Biochemist: An arginine on a strand of the bacterial UPF0235 protein COX92_01455 meets this nanobody's CDR3 loop. The target sequence is: MKIFVRVKPKAKEEKVEKIDDINFNVQVRALPEKGKANRAVIRALADYFNIGQSNIQIVSGSKSKLKIIEITKR

The starting nanobody, numbered sequentially rather than by an antibody scheme, is: QVQLAESGGGLVQPGGSLRLSCSASGGTEGIKIMGWYRQAPGKQRELVASIALDPSGYTNYADSVKGRFTISRDNVEKRVYLEMNNLKPEDTAVYYCNAKDDDYDYWGQGTQVTVSS

Here is the predicted structure of the unmutated complex.
């Protein structure tokens, strides 16, 4: 399953908001540098979908607020 | 503000081909993903194909169109194309161009594709 994610870094709270079946907003506390925000996004989505982090991969947009993320379900 | 202009729809027979084109204008520097969605009568709009405009050029296709449809891009002109081959009646829908920047989705007005004998 592939989704589009818009990320807000440096947020006061971490939150995953479902917009529709393939579009999500994700807020993370992490700074937008050195991969910190990306790792926080992966953790937040893992918790939201109740899956291991290894099932979540950023396939496009690693340096951008707009990302394409692949989620592998077992 | 981003504007999308679509072309290439029409009426074709089963097994035929069409090429859709979409151009983006008006503040396009921030566009990062472009693609095509479709909506058939009585159905929800669905992703057909998308392409990332970053160097990865990552493409995604709906399972129903894999091997028949090809998305391609022109990053300089901010254009995308959808080559549709071996068209089936099930492909009949209004096809919408979509563009995404960091904050917003933009949509074209749609172009009708009808596959019928």
């Amino acid at each position: 399953m592939k989704i589009f994610v818009r990320v807000k870094p440096k947020a006061k709270e971490e939150k995953v908001e479902k917009i529709d079946d393939i579009n999500f907003n994700v807020q993370v506390r992490a700074l937008p540098e050195k991969g910190k925000a990306n790792r926080a996004v992966i953790r937040a989505l893992a918790d939201y979908f109740n899956i291991g982090q290894s099932n979540i991969q950023i396939v496009s947009g690693s340096k951008s607020k707009l990302k394409i993320i692949e989620i592998t379900k077992r | 503000q981003v504007q999308l202009a679509e072309s290439g729809g029409g009426l074709v027979q089963p097994g035929g081909s069409l090429r859709l084109s979409c151009s983006a204008s008006g503040g396009t520097e921030g566009i990062k993903i472009m693609g095509w969605y479709r909506q058939a009568p009585g159905k929800q709009r669905e992703l057909v194909a998308s392409i990332a405009l970053d160097p990865s050029g990552y493409t995604n296709y709906a399972d129903s169109v894999k091997g028949r449809f090809t998305i391609s891009r022109d990053n300089v002109e901010k254009r995308v194309y959808l080559e549709m081959n071996n068209l089936k009646p099930e492909d009949t829908a209004v096809y919408y161009c979509n563009a995404k920047d960091d904050d917003y989705d933009y949509w074209g007005q749609g172009t009708q594709v009808t596959v019928s004998s």

Structural biologist: That is target Arg6. All the structures and binding changes here are computed, not measured in a lab.

Biochemist: Take asparagine in place of Asp54, which hydrogen-bonds to target Ser60, and serine in place of Asp101, whose backbone bonds to target Arg6. Does that qualify as an improvement?

Structural biologist: It doesn't; predicted binding is flat. Both bonds survive, so neither charge seems essential. The start remains the incumbent, our best design so far.

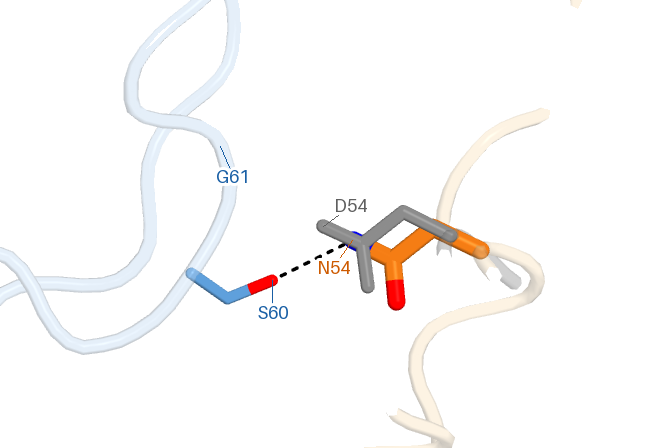
Asparagine in place of Asp54 near target Ser60 and Gly61, with the old side chain gray, the new orange and target residues blue. Here and below, any dashes link polar atoms that lie close in one sampled model; the text goes by what most predictions agree on, which may be fewer bonds.

Biochemist: Binder Lys100 touches target Phe4, Leu66 and Asn23, and binder Tyr104's backbone bonds to target Arg6. Does tyrosine in place of Lys100, with alanine in place of Tyr104, raise, lower or preserve binding?

Structural biologist: It lowers predicted binding sharply. No reliable complex emerges, and either substitution could be responsible.

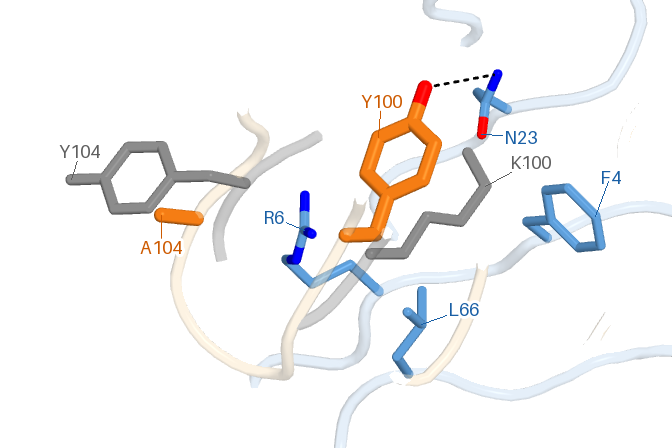
Tyrosine in place of Lys100 and alanine in place of Tyr104, near target Phe4, Arg6 and Leu66.

Biochemist: Consider glutamine in place of Asp101, a backbone partner of target Arg6, and proline in place of Asp103, which salt-bridges target Lys65. Should this bind worse?

Structural biologist: Yes, far worse by prediction, with no settled placement. Proline may distort the loop, though its effect isn't isolated.

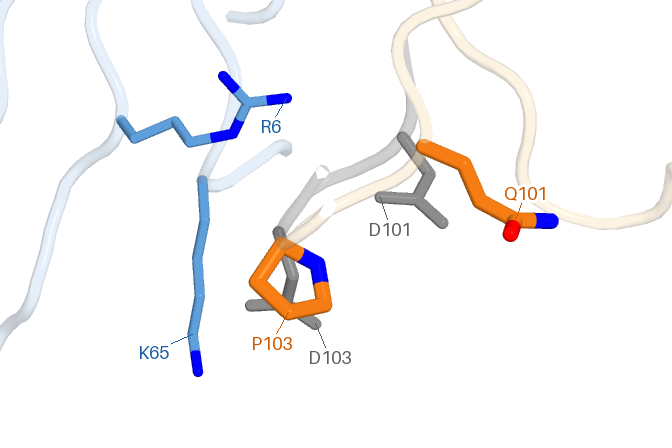
Glutamine in place of Asp101 and proline in place of Asp103, near target Arg6 and Lys65.

Biochemist: Give me a call on proline in place of Tyr104, whose backbone bonds to target Arg6: keep, cut or indifferent?

Structural biologist: Cut; modelled binding worsens greatly, and the docking becomes uncertain. Proline lacks an amide hydrogen and restricts the backbone, which probably disrupts that pairing.

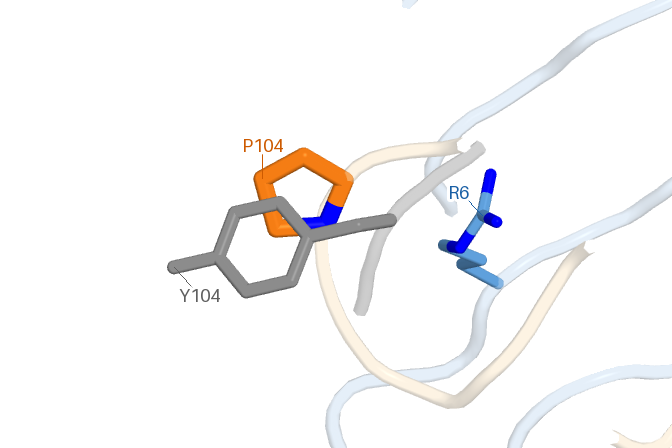
Proline in place of Tyr104, near target Arg6.

Biochemist: Binder Ile33 rests against target Phe4, Leu66 and Ile68. Does phenylalanine there, with aspartate in place of Tyr104 beside target Arg6, weaken the interaction?

Structural biologist: Yes, the predicted interaction weakens. The ring keeps those contacts and reaches target Ser60, which loses its bond to binder Asp54. Aspartate retains the backbone bond, and I can't separate their effects.

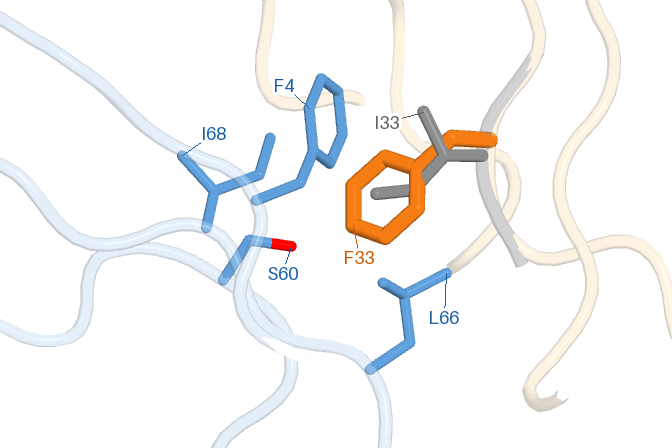
Phenylalanine in place of Ile33, near target Phe4, Ser60, Leu66 and Ile68.

Biochemist: Is valine in place of Ile33, on that same hydrophobic patch, worse than the incumbent?

Structural biologist: No, it is predicted to be equivalent. The shorter side chain loses target Leu66 but holds Phe4 and Ile68, which apparently suffices.

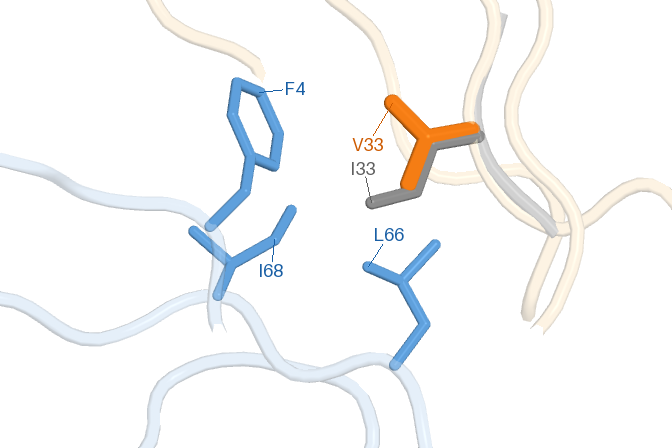
Valine in place of Ile33, near target Phe4, Leu66 and Ile68.

Biochemist: Binder Ser56 grazes target Ser60, while binder Tyr58 lies against target Lys2, Val59 and Ile68, hydrogen-bonding to the lysine. Does phenylalanine in place of Ser56, with leucine in place of Tyr58, qualify as a gain?

Structural biologist: It doesn't; computed binding is level. Phenylalanine finds no lasting contact. Leucine keeps the packing without the hydrogen bond, suggesting that packing matters more.

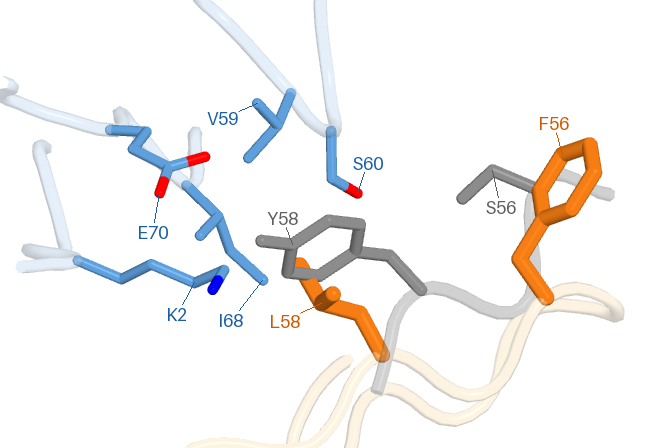
Leucine in place of Tyr58 and phenylalanine in place of Ser56, near target Lys2, Val59, Ser60 and Ile68.

Biochemist: Does tyrosine in place of Asp105, which salt-bridges target Arg6, raise, lower or preserve binding?

Structural biologist: It lowers expected binding steeply, leaving no dependable arrangement. A neutral ring probably cannot replace the carboxylate's pairing with arginine.

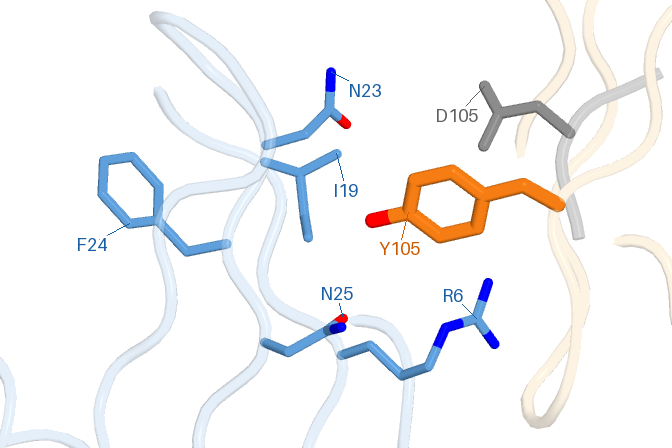
Tyrosine in place of Asp105, near target Arg6 and Asn23.

Biochemist: Should glycine in place of Ser50, which only brushes target Phe4, bind worse than the incumbent?

Structural biologist: Yes, it is predicted to. Glycine still brushes that ring, but contacts shift: the framework gains some, while binder Ile33 loses target Ile68 and binder Lys100 loses target Phe4. Added flexibility may unsettle the fit.

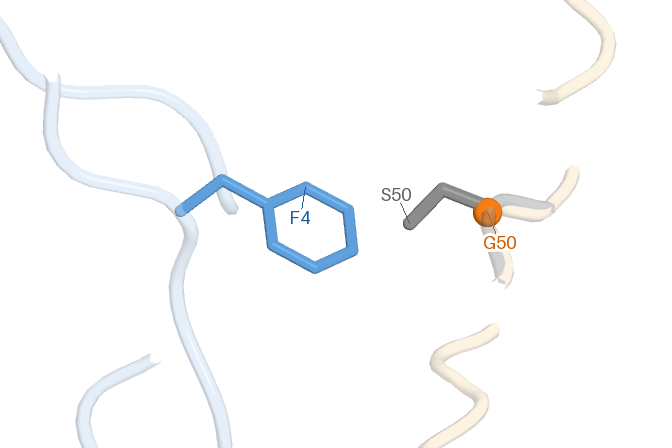
Glycine in place of Ser50 near target Phe4, with the old binder laid onto the new pose.

Biochemist: Binder Asp102 hydrogen-bonds with target Arg6, Ser64 and Leu66 and leans on Lys65. Keep, cut or indifferent for glutamine there, plus tryptophan in place of the salt-bridging Asp105?

Structural biologist: Cut; predicted binding is far worse, without a trustworthy pose. Losing the bridge is a plausible cause, but glutamine may contribute.

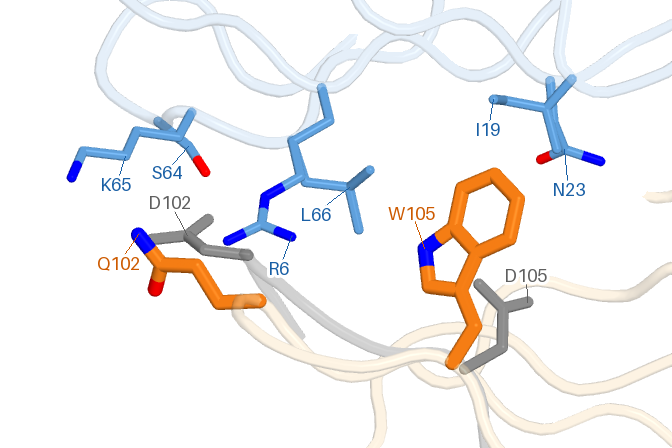
Glutamine in place of Asp102 and tryptophan in place of Asp105, near target Arg6, Ser64 and Lys65.

Biochemist: Take phenylalanine in place of Tyr58, which bonds to target Lys2, and asparagine in place of Asp105, opposite target Arg6. Does that weaken the interaction?

Structural biologist: Yes, severely in the prediction, and the placement is unresolved. Since the Leu58 variant manages without a hydroxyl, I suspect the missing charge at 105.

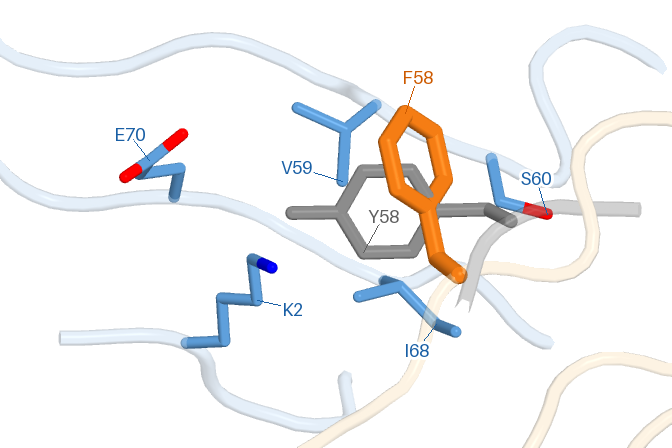
Phenylalanine in place of Tyr58, near target Lys2, Val59 and Ile68.

Biochemist: Is binding worse with arginine in place of Asp54, by target Ser60, and lysine in place of Tyr58, against target Lys2, Val59 and Ile68?

Structural biologist: Yes, modelled binding is much worse, with no convincing complex. Added positive charge may suit this lysine-bearing surface poorly, though neither substitution is isolated.

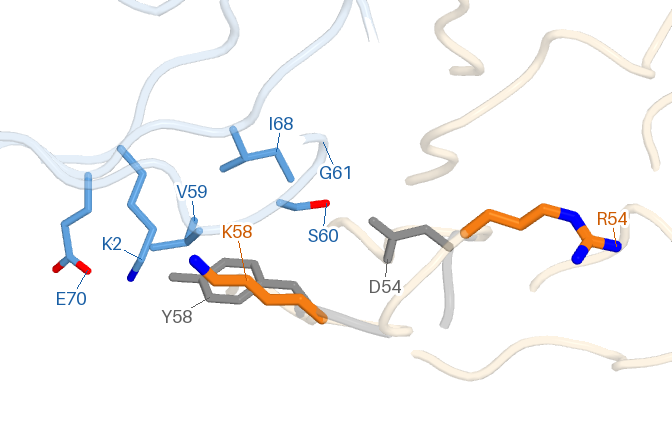
Lysine in place of Tyr58 and arginine in place of Asp54, laid onto the earlier pose near target Lys2, Ser60 and Ile68.

Biochemist: Does tyrosine in place of Asp103, the salt-bridge partner of target Lys65, qualify as an improvement?

Structural biologist: It qualifies; predicted binding goes up, making this the incumbent. Tyrosine lies against that lysine, whose backbone gains a bond from binder Asp102, although binder Tyr58 loses its bond to target Lys2. Lysine's long hydrocarbon stem plausibly suits a ring.

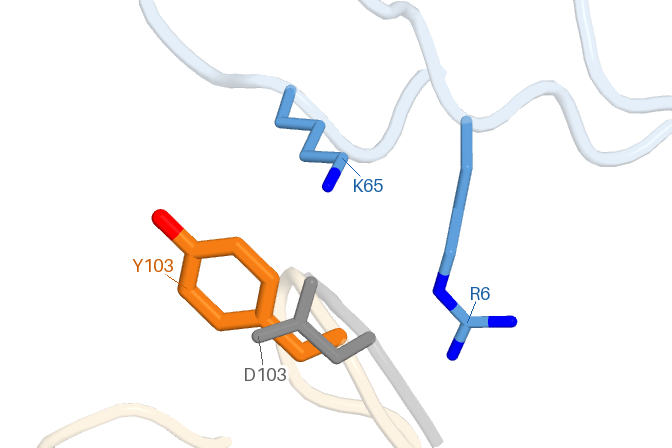
Tyrosine in place of Asp103, near target Arg6 and Lys65.

Biochemist: Consider tyrosine in place of Ile33, on the hydrophobic patch, and glutamate in place of Asp102, now bonded to target Arg6, Lys65 and Leu66. Is binding raised, lowered or preserved?

Structural biologist: Raised, by prediction, so both join the incumbent. Tyrosine covers the patch and hydrogen-bonds to target Ser60, which binder Asp54 releases. Glutamate trades the bond with target Leu66 for one with Ser64. Either could supply the gain.

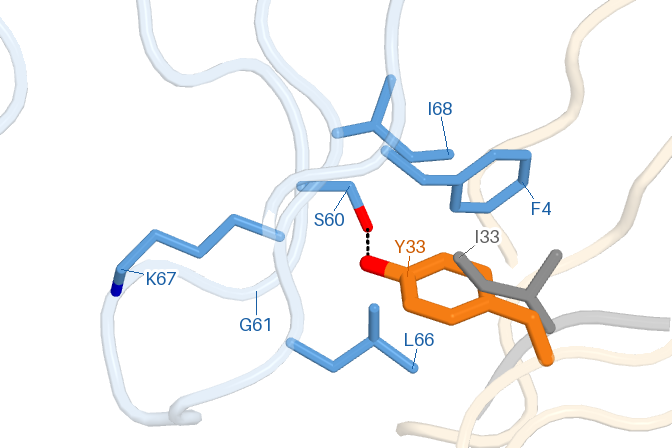
Tyrosine in place of Ile33, near target Phe4, Ser60, Leu66 and Ile68.

Biochemist: Does arginine in place of Tyr104, whose backbone meets target Arg6, weaken the interaction?

Structural biologist: No, the computed interaction is essentially unaffected, and the incumbent stays. The bond persists, presumably because it needs only the main chain.

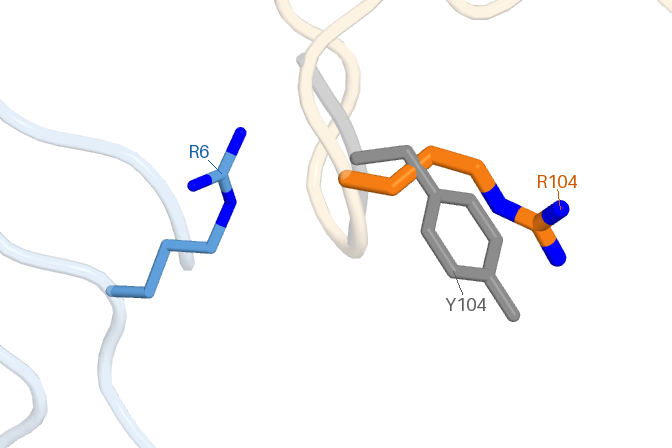
Arginine in place of Tyr104, near target Arg6.

Biochemist: Is binding worse with phenylalanine in place of Tyr33, which bonds to target Ser60, and aspartate in place of Tyr104, beside target Arg6?

Structural biologist: Yes, it is predicted to be far worse. The packing and backbone bond remain, but the serine bond disappears. That suggests the hydroxyl matters, although both Phe33 variants also carry Asp104, which could be the liability.

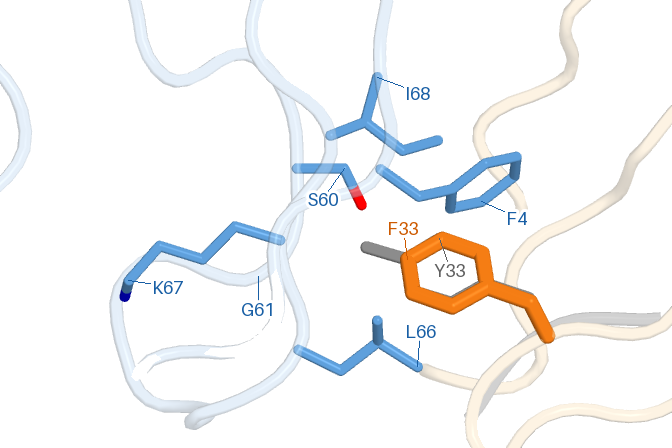
Phenylalanine in place of Tyr33, near target Phe4, Ser60, Leu66 and Ile68.

Biochemist: Binder Glu102 bonds to target Arg6, Ser64 and Lys65. Does valine there, with arginine in place of Tyr104 alongside target Arg6, weaken binding?

Structural biologist: No, the modelled interaction tightens, and both enter the incumbent. The backbone bonds to target Arg6 remain, and valine rests on target Lys65 without glutamate's other bonds. Arginine alone makes little difference, so valine probably drives the gain, perhaps by favoring an extended backbone.

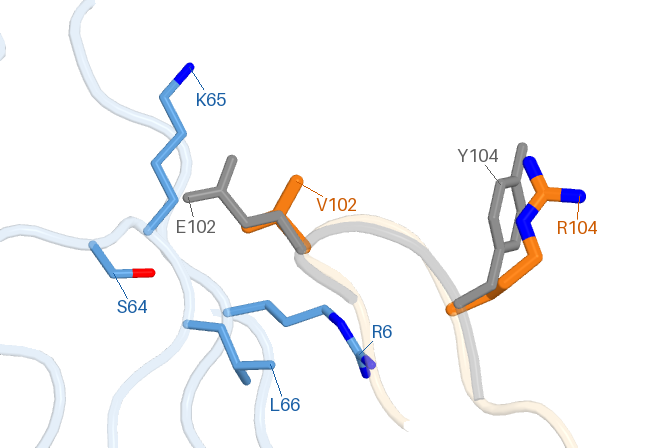
Valine in place of Glu102 and arginine in place of Tyr104, near target Arg6, Ser64 and Lys65.

Biochemist: Binder Tyr58 now touches target Lys2, Val59, Ser60 and Ile68. Is histidine there worse, paired with phenylalanine in place of Val102, on target Lys65?

Structural biologist: Yes, expected binding is far worse, and no pose is credible. Lost packing at 58 or crowding at 102 could explain it.

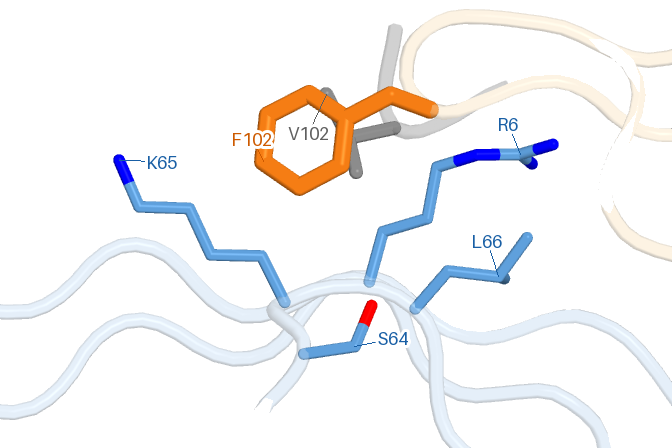
Phenylalanine in place of Val102, near target Arg6 and Lys65.

Biochemist: Does histidine in place of Tyr58 alone, starting from those same contacts, qualify as a gain?

Structural biologist: It doesn't; predicted binding drops steeply. Histidine keeps the bond to target Lys2 but loses Ile68, again suggesting that hydrophobic packing counts most here.

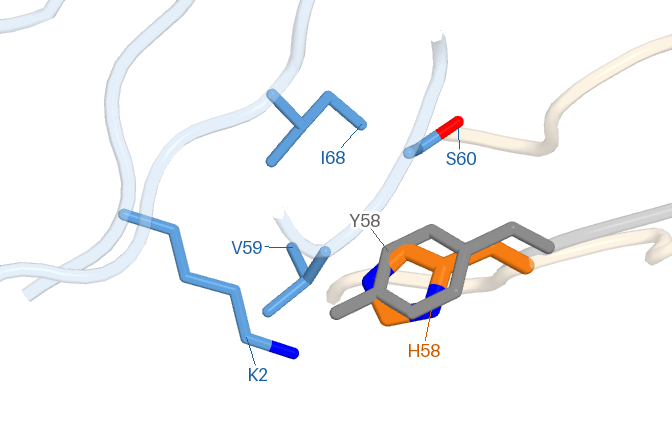
Histidine in place of Tyr58, near target Lys2, Val59, Ser60 and Ile68.

Biochemist: Which design comes out best?

Structural biologist: The one carrying Tyr33, Val102, Tyr103 and Arg104, predicted to bind far better than the start, with a confidently modelled interface: QVQLAESGGGLVQPGGSLRLSCSASGGTEGIKYMGWYRQAPGKQRELVASIALDPSGYTNYADSVKGRFTISRDNVEKRVYLEMNNLKPEDTAVYYCNAKDVYRDYWGQGTQVTVSS

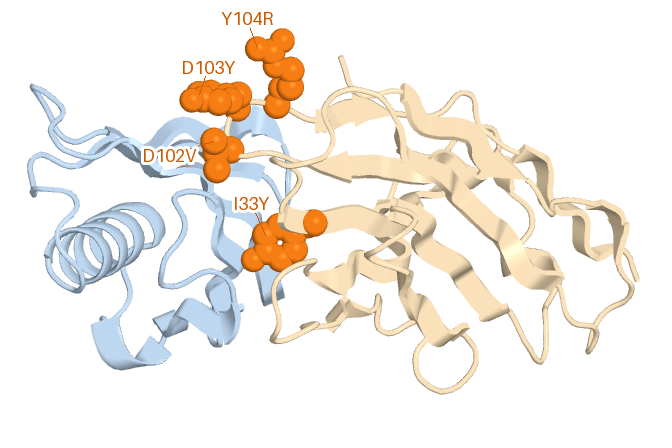
The final complex, with the target pale blue, the binder pale orange and side chains that differ from the start as orange spheres.

Biochemist: So what does this target want from a binder?

Structural biologist: The predictions favor covering target Phe4, Leu66 and Ile68 with a tyrosine at binder position 33 that also bonds to target Ser60. Position 58 suits tyrosine or leucine, both reaching target Ile68, while binder Lys100 stays against target Phe4 and Asn23.

They also favor holding target Arg6 through backbone bonds from binder positions 101, 102 and 104 and a salt bridge from Asp105. Near target Lys65, valine at 102 and tyrosine at 103 fare better than acids, although that tyrosine's contact isn't evident in the final model.

They disfavor proline in this loop, glycine at 50, histidine at 58 and losing the acid at 105. Lysine at 58 and aspartate at 104 are suspect too, but appear only alongside other substitutions.